# Mutants of a nanobody against sulfur reduction protein DsrE

Target, bacterial sulfur reduction protein DsrE (possibly one domain of it): MVKVQEPVKESFVILCASGFDHVARAKSALMFAALAAAAEYHTVVYCIQQGVDIMVRGAIQEYEKEHPSKPSLSQRLKEALDEGVEILCCSQTMENKGLTEEDLIEGARVSGAMTLIDITVDAKGVLCF

Starting nanobody, numbered sequentially along the chain: EVQLVESGGGLVQAGESLRLSCAASGSIVEKYIVGWYRQPPGKQREGVAAITASDETAYAESVKGRFAISKANAKNTVYLQMNSLRPEDTAVYYCKVAREGRDYWGQGTQVTVSS

The two are predicted to dock like this:
């Protein structure tokens, strides 16, 4: 009996340049990424500039010690990761900040700028924060 | 382990209402996004509504203003209130939780709306 293959999901891209410098924007980026994934889009958050900072291991925890809020940035990130959102961090930004992939949270990977172009060309939607 | 059980489906006439329930194991509803999805006959499954741990809600355009998602954390249950039902709402309705990159689905409950 031939198994029916699930349809290929359409993709959705969130470009996130905001981090601790614009926390409300970073929270929105992650919330919409989680909702897009819940709506069954293959969803990618591509982080550049300050958006990379929130993907550094421990960084959100350090920030939240001094800035409690609801919903927290950590809750937004957890929701996105639980929904299967892929997180990519720009390799150029990583180099400029002296970071390597080992510095990132689990679930985030390093990716080059041409990847961003490729995934946005194929995306059904793109939002920038 | 995540277990989800939907209930409340049935046969109704157009214009009537139904309330679906999704009972979850553990403290799932308090911590994760829970969504309602439906599969109409002969069609692909589609999203209907979702509620975040922080009670933000989202709806498909086809159900906005007619359906309302809610939850009771103490009962670990998510609800879908479906008002002004139409024949095109006929489908098997599923709840889903995504956890650590994996989807957990209930078995589904049939909703049939006759004209």
């Amino acid at each position: 009996m031939v198994k029916v293959q699930e349809p290929v999901k359409e993709s959705f891209v969130i470009l996130c340049a905001s981090g601790f410098d614009h926390v409300a924007r970073a929270k929105s980026a992650l919330m919409f990424a989680a909702l897009a994934a819940a709506a069954e889009y293959h969803t990618v958050v591509y982080c550049i500039q300050q958006g990379v900072d929130i993907m550094v291991r421990g960084a959100i925890q350090e920030y939240e010690k001094e800035h409690p809020s609801k919903p927290s940035l950590s809750q937004r990130l957890k929701e996105a990761l639980d929904e299967g959102v892929e997180i990519l961090c720009c390799s150029q930004t990583m180099e400029n900040k002296g970071l390597t992939e080992e510095d990132l949270i689990e679930g985030a990977r390093v990716s080059g700028a041409m990847t961003l172009i490729d995934i946005t060309v194929d995306a059904k939607g793109v939002l920038c924060f | 382990e995540v277990q989800l059980v939907e209930s409340g489906g049935g046969l109704v006439q157009a214009g009537e209402s139904l309330r679906l329930s999704c009972a979850a194991s553990g403290s799932i509803v308090e911590k994760y996004i829970v969504g309602w999805y439906r599969q109409p006959p002969g069609k692909q499954r589609e999203g209907v509504a979702a509620i975040t741990a922080s009670d933000e809600t989202a709806y498909a355009e086809s159900v906005k203003g007619r359906f309302a998602i809610s939850k009771a954390n103490a009962k670990n249950t998510v609800y879908l209130q479906m008002n002004s039902l139409r024949p095109e709402d006929t489908a098997v309705y599923y709840c889903k939780v995504a956890r650590e990159g994996r989807d957990y689905w209930g078995q589904g409950t049939q909703v049939t709306v006759s004209s």

All structures and outcomes here were computed, and none has been tested by experiment.

## E56D/E100G

Shortening the binder's Glu56 to aspartate in CDR2 and replacing its Glu100 with glycine in CDR3 was predicted to be highly beneficial. Asp56 kept the salt bridge that glutamate had made with the target's Arg76. Position 100 hydrogen-bonded to the target's Asp82 through its backbone, so that bond survived the loss of the side chain. The gain came even though the binder's Asp103 now lay near a like charge, the target's Glu83.

Since the same bonds were present before and after, the contacts do not explain the result. Aspartate may hold the bridge with less flexibility, or removing a negative charge beside Asp82 may ease repulsion. Both changes were carried forward.

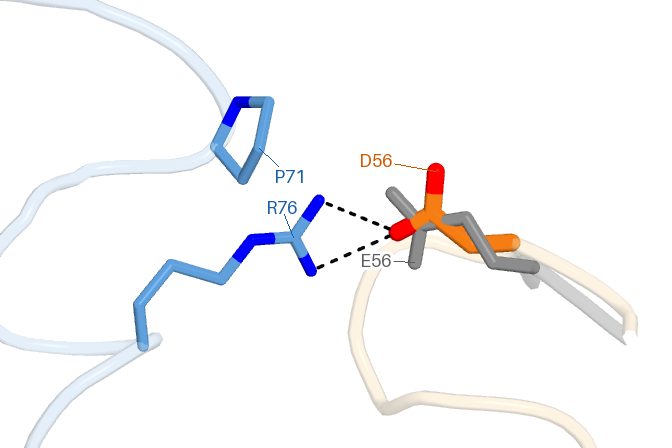
E56D beside the target's Pro71 and Arg76, with the old side chain in gray, the new one in orange and target residues in blue. In every panel, a dashed line is a polar contact in that particular model; the text goes by what most predictions agree on, which may be fewer bonds.

## T52K

With lysine in place of Thr52 in CDR2, the mutant scored far below the best design so far. Threonine had only grazed Arg76 and Glu79 on a target helix, and with lysine the nanobody could not be placed reliably. Although a lysine could in principle pair with Glu79, its length and its nearness to the positive Arg76 may have outweighed that attraction. Thr52 stayed.

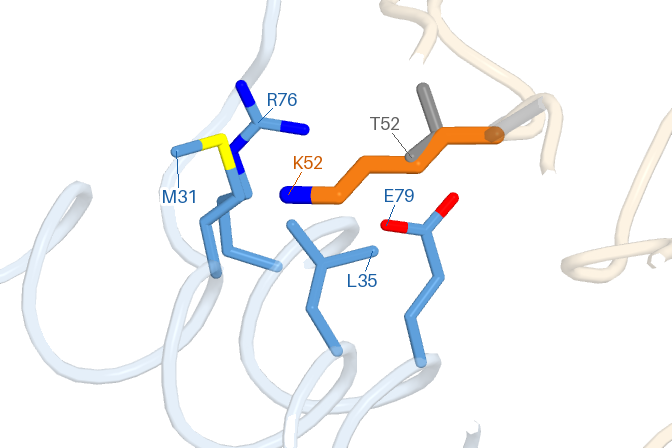
T52K, laid onto the earlier design's pose, with the target's Met31, Leu35, Arg76 and Glu79.

## D56S

Exchanging the binder's Asp56 for serine was expected to hurt badly. The salt bridge to the target's Arg76 disappeared, leaving Ser56 in only faint contact with that arginine and the target's Met31. The binder's Ser54 picked up a hydrogen bond to Arg76, but this did not make up the loss. Because the change was made alone, it suggests that the negative charge at position 56 matters, and Asp56 was retained.

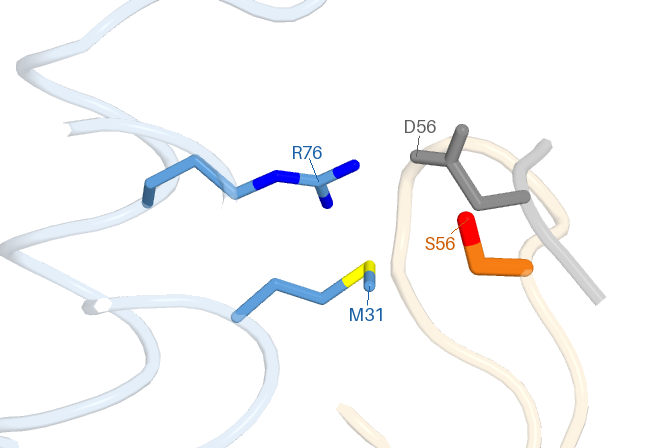
D56S with the target's Met31 and Arg76.

## D56E/G101L

Restoring glutamate at binder position 56 while replacing Gly101 in CDR3 with leucine made the nanobody far less likely to bind, by the model. Asp56 had paired with the target's Arg76, and Gly101 had shared a backbone-to-backbone hydrogen bond with the target's Asp82. The mutant gave no dependable complex in which to follow either contact.

Glutamate had reached Arg76 in the starting design, which casts some suspicion on the leucine, a bulky residue where the loop approaches the target closely. However, D56E also undid part of an earlier gain, so either change could be responsible. Neither was kept.

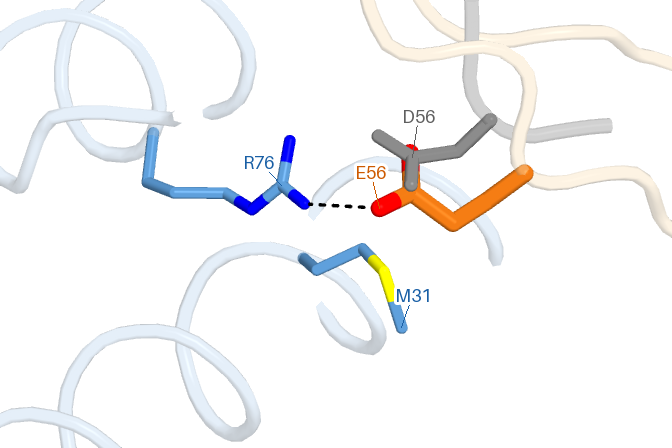
D56E near the target's Met31 and Arg76.

## Y32W

Enlarging Tyr32 in CDR1 to tryptophan was predicted to be strongly deleterious. The tyrosine had rested against the target's Asp82, whereas the mutant had no well-defined position on the target. An aromatic ring alone was evidently not enough, perhaps because the broader indole does not fit the space that tyrosine occupies. The design kept Tyr32.

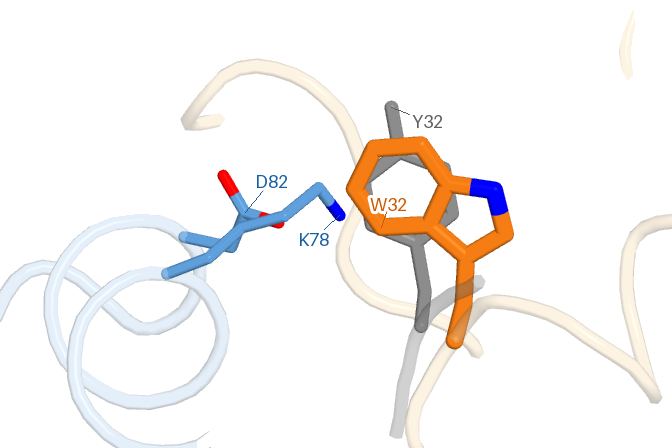
Y32W with the target's Lys78 and Asp82.

## A53Q/G100Q

Glutamines replacing Ala53 in CDR2 and Gly100 in CDR3 were together predicted to be harmful. Both binder positions held on to their backbone hydrogen bonds, 53 to the target's Glu79 and 100 to its Asp82, and Gln53 added contact with the target's Gln75. These contacts offer no clear reason for the decline. Long, flexible side chains may cost more to order than they return here, but the two changes were not separated, and both were dropped.

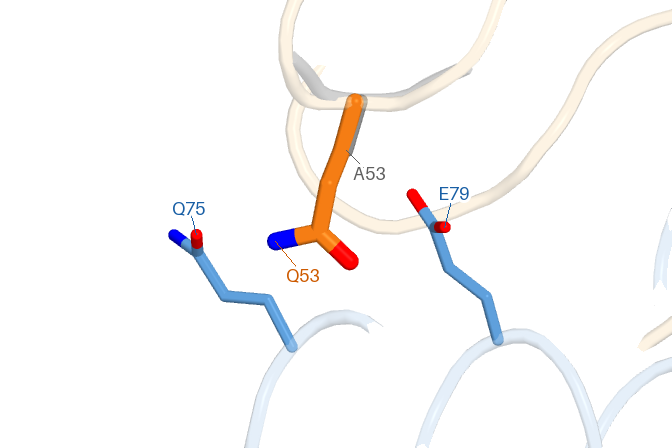
A53Q beside the target's Gln75 and Glu79.

## K31T

Substituting threonine for Lys31 in CDR1 was predicted to be roughly neutral. Both residues hydrogen-bonded to the target's Gln75 and Lys78 through the binder's backbone. That probably explains why a long, charged side chain could give way to a short, uncharged one with so little effect. With no clear gain, Lys31 remained.

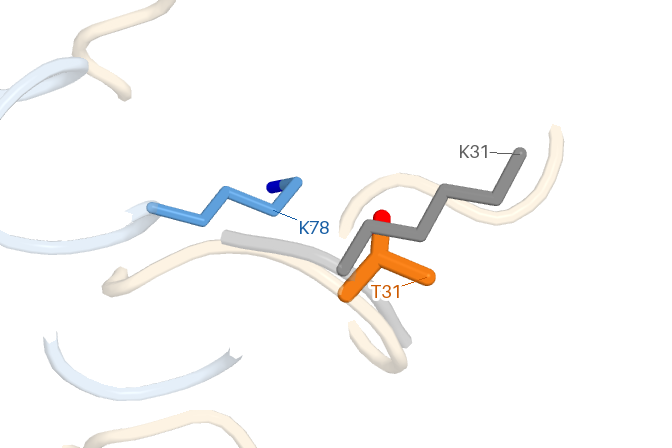
K31T next to the target's Lys78.

## G101S/R102Y

Changing the CDR3 neighbors Gly101 and Arg102 to serine and tyrosine was expected to hurt a great deal. Gly101 had bonded to the main chain of the target's Asp82, while Arg102 had only brushed that residue. The mutant's placement was too uncertain to interpret. Losing glycine's flexibility or losing a positive charge near an acidic surface could each have contributed. Neither change was adopted.

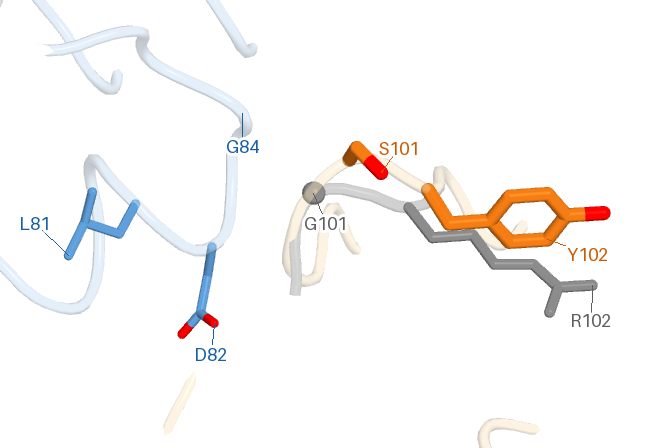
G101S/R102Y, laid onto the earlier design's pose, with the target's Leu81, Asp82 and Gly84.

## A98P

A proline in place of Ala98 in CDR3 scored far below the best design so far. Alanine's methyl group had sat against the target's Glu83, and no convincing complex emerged with proline. Proline restricts the backbone and lacks an amide hydrogen, so it may have distorted the loop that presents the binder's Gly100 and Gly101. Ala98 stayed.

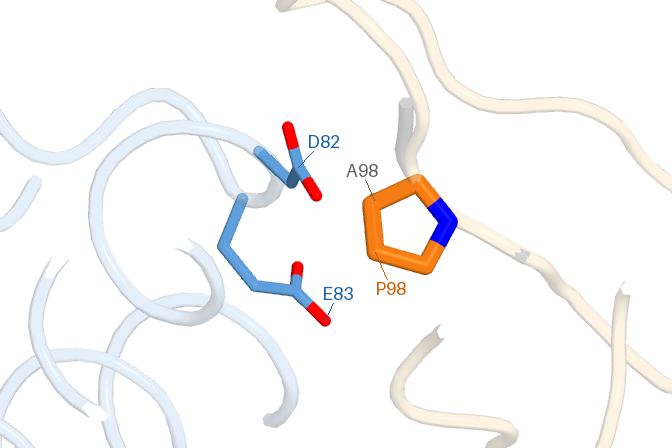
A98P with the target's Asp82 and Glu83.

## Y32R/T52S

Arginine for Tyr32 in CDR1, combined with serine for Thr52 in CDR2, was predicted to be very harmful. Tyr32 had lain against the target's Asp82, and Thr52 had been just within reach of its Arg76 and Glu79. A salt bridge from Arg32 to Asp82 might seem attractive, but the mutant did not settle into a reliable binding position. The missing ring is a plausible cause, though the loss of threonine's methyl group cannot be excluded. Both changes were discarded.

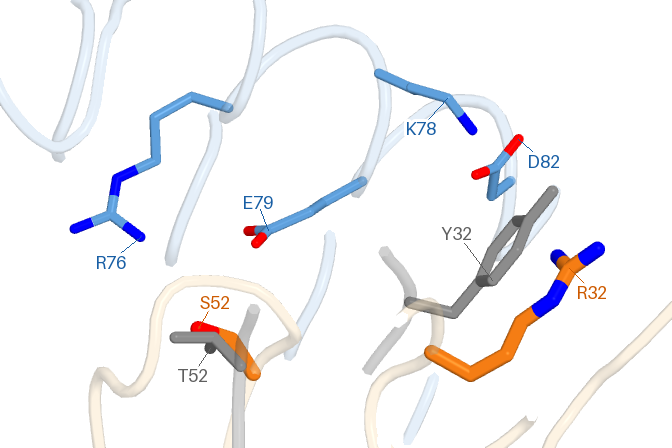
Y32R/T52S with the target's Arg76, Lys78, Glu79 and Asp82.

## K96R/R99S

By the model, replacing Lys96 with arginine and Arg99 with serine in CDR3 left the nanobody much less likely to bind. Lys96 had formed a salt bridge with the target's Glu83, and Arg99 had made marginal contact with its Asp82. The new complex was too uncertain to show what became of these contacts. Arginine preserves the charge at 96 but has a larger head group that may not fit, while Ser99 removes a positive charge near the target's acids. The earlier residues were retained.

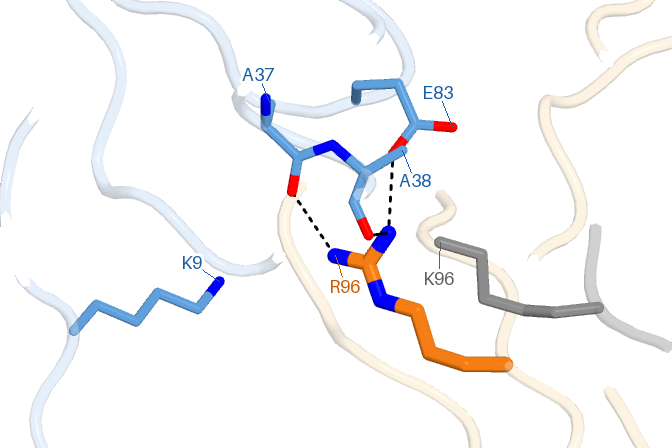
K96R with the target's Lys9, Ala37, Ala38 and Glu83.

## Y32R/R102N

Pairing arginine at CDR1 position 32 with asparagine at CDR3 position 102 was predicted to be severely deleterious. Tyr32 and Arg102 had both touched the target's Asp82, the latter only lightly, and the mutant had no trustworthy placement. Every replacement of Tyr32 had now accompanied a large decline, which suggests a preference for tyrosine, although only tryptophan had been tried alone. The best design so far was unchanged.

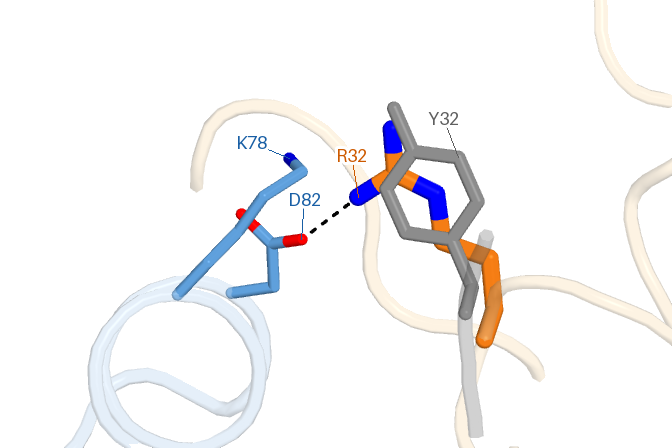
Y32R near the target's Lys78 and Asp82.

## I33L/A53S

With leucine for Ile33 in CDR1 and serine for Ala53 in CDR2, the mutant scored above the best design so far. Isoleucine had contacted the target's Glu79 and Glu83. Leucine kept those contacts, extended to Ala34 and Ala38 on another target helix, and made a backbone hydrogen bond to Glu79. Ser53 retained its position's backbone bond to Glu79 and added one from its hydroxyl.

Nearby, the binder's Thr52 settled against Glu79 and its Ser54 bonded to the target's Arg76. The binder's Lys31 lost its backbone bond to the target's Lys78, and its Asp103 was no longer close to Glu83. Leucine branches farther from the backbone and may reach the alanines more easily, while a hydroxyl suits a carboxylate. Either could underlie the gain, and both were carried forward.

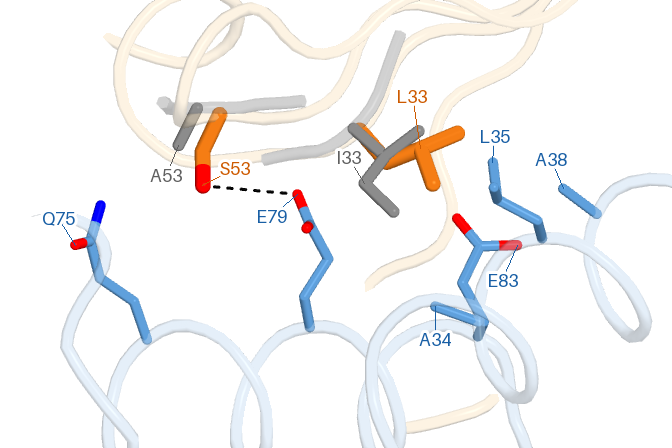
I33L/A53S with the target's Ala34, Leu35, Ala38, Gln75, Glu79 and Glu83.

## A50Y

Replacing Ala50 in CDR2 with tyrosine was expected to hurt greatly. Alanine had made only slight contact with the target's Leu35. In the mutant, the nanobody shifted and Tyr50 lay against the target's Val110 instead. The ring was probably too large for the original arrangement, a reminder that a light contact need not mean spare room. Ala50 was kept.

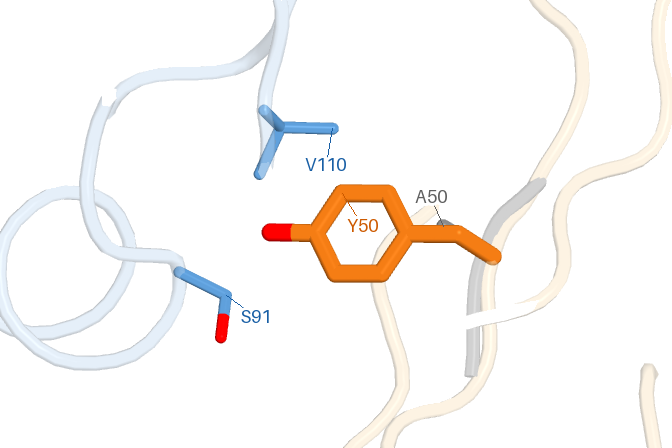
A50Y, with the old binder laid onto the new pose, beside the target's Ser91 and Val110.

## S54A

Trimming Ser54 in CDR2 to alanine was predicted to be helpful. Serine had rested on Pro71, in a target loop, and hydrogen-bonded to the target's Arg76. Alanine kept the proline contact and gave up the bond. A methyl group may suit the nonpolar ring better, and the hydroxyl may have added little when the binder's Asp56 already paired with Arg76. This change was carried forward.

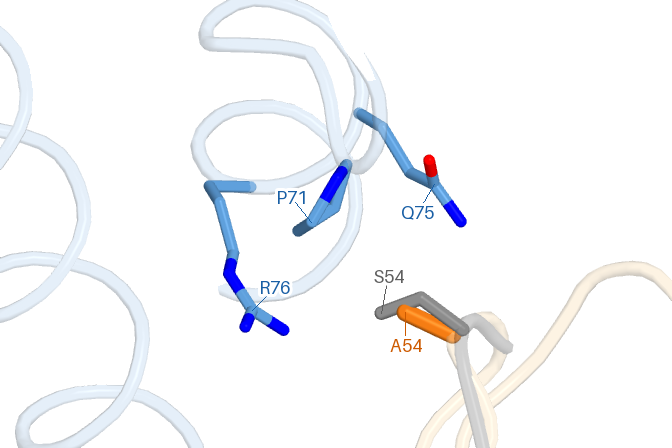
S54A with the target's Pro71, Gln75 and Arg76.

## S53M/G101S

Methionine at CDR2 position 53 together with serine at CDR3 position 101 scored far below the best design so far. In that design, the Ser53 hydroxyl bonded to the target's Gln75 and Glu79. Methionine kept the backbone bond to Glu79 but traded the hydroxyl's bonds for contact with the target's Gln75 and Arg76, and the binder's Leu33 lost its backbone bond to Glu79.

Ser101 preserved the main-chain bond to the target's Asp82 and added a bond to the backbone of its Leu81. The lost contacts point toward Met53, but every mutant lacking Gly101 had fared poorly, so the blame may be shared. Neither change was kept.

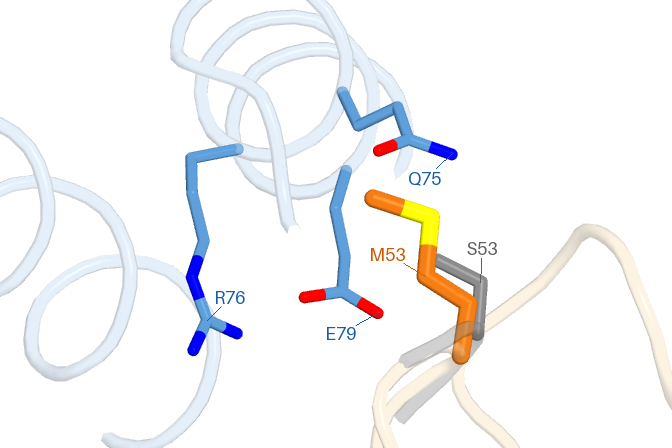
S53M beside the target's Gln75, Arg76 and Glu79.

## S53G

Reducing the binder's Ser53 to glycine was predicted to be very harmful. The backbone bond to the target's Glu79 persisted, but the side-chain bonds to its Gln75 and Glu79 were gone. The binder's Leu33 and Thr52 also stopped pressing against Glu79, and Leu33 lost its backbone bond to it. Serine therefore appears to organize its neighbors around this glutamate, and it was retained.

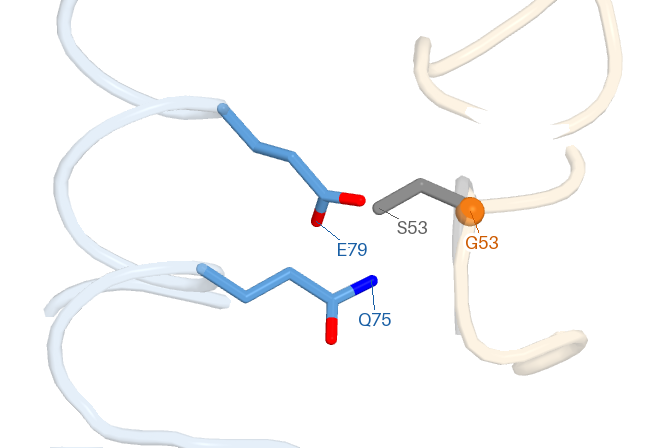
S53G with the target's Gln75 and Glu79.

## I33L/A53S/S54A/E56D/E100G

The best design overall came from the S54A mutant and carried these five changes. It scored far above the starting nanobody, and its interface was predicted with confidence.

Final sequence: EVQLVESGGGLVQAGESLRLSCAASGSIVEKYLVGWYRQPPGKQREGVAAITSADDTAYAESVKGRFAISKANAKNTVYLQMNSLRPEDTAVYYCKVARGGRDYWGQGTQVTVSS

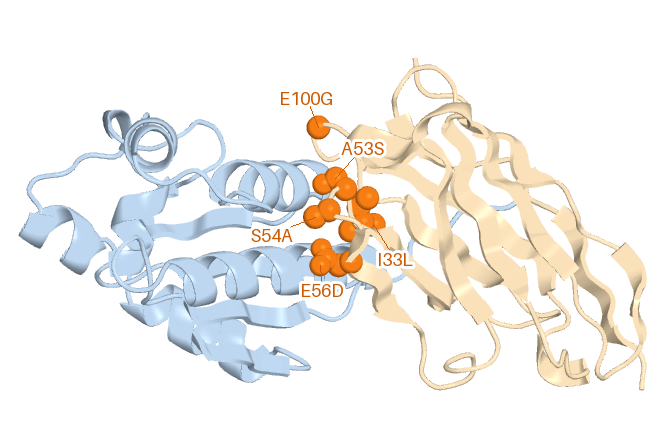
The whole final complex, with the target in pale blue, the binder in pale orange and the side chains that differ from the start as orange spheres.

## What the predictions favor against DsrE

The predictions favor a binder that follows the target helix from Gln75 to Glu83 and matches its charges, with aspartate at binder position 56 facing Arg76 and lysine at 96 facing Glu83. Around the target's Glu79, they favor serine at 53, threonine at 52 and leucine at 33, which also reaches the target's Ala34 and Ala38. Alanine suits position 54, against the target's Pro71.

The target's Asp82 is best met by the binder's Tyr32 and the backbone of Gly100 and Gly101, with Ala98 alongside on Glu83. In the framework, Tyr37 bonds to the backbone of the target's Ala38 and Arg45 pairs with its Glu40, though neither was varied. Binder position 31 tolerated threonine.

The predictions argue against removing the charge at 56 or the side chain at 53, and against tryptophan at 32, tyrosine at 50, lysine at 52 and proline at 98. Longer side chains at 53 and 100 and replacements at 96, 99, 101 and 102 also look unfavorable, but that evidence comes only from paired changes. Overall, small residues that fit closely were favored over added bulk.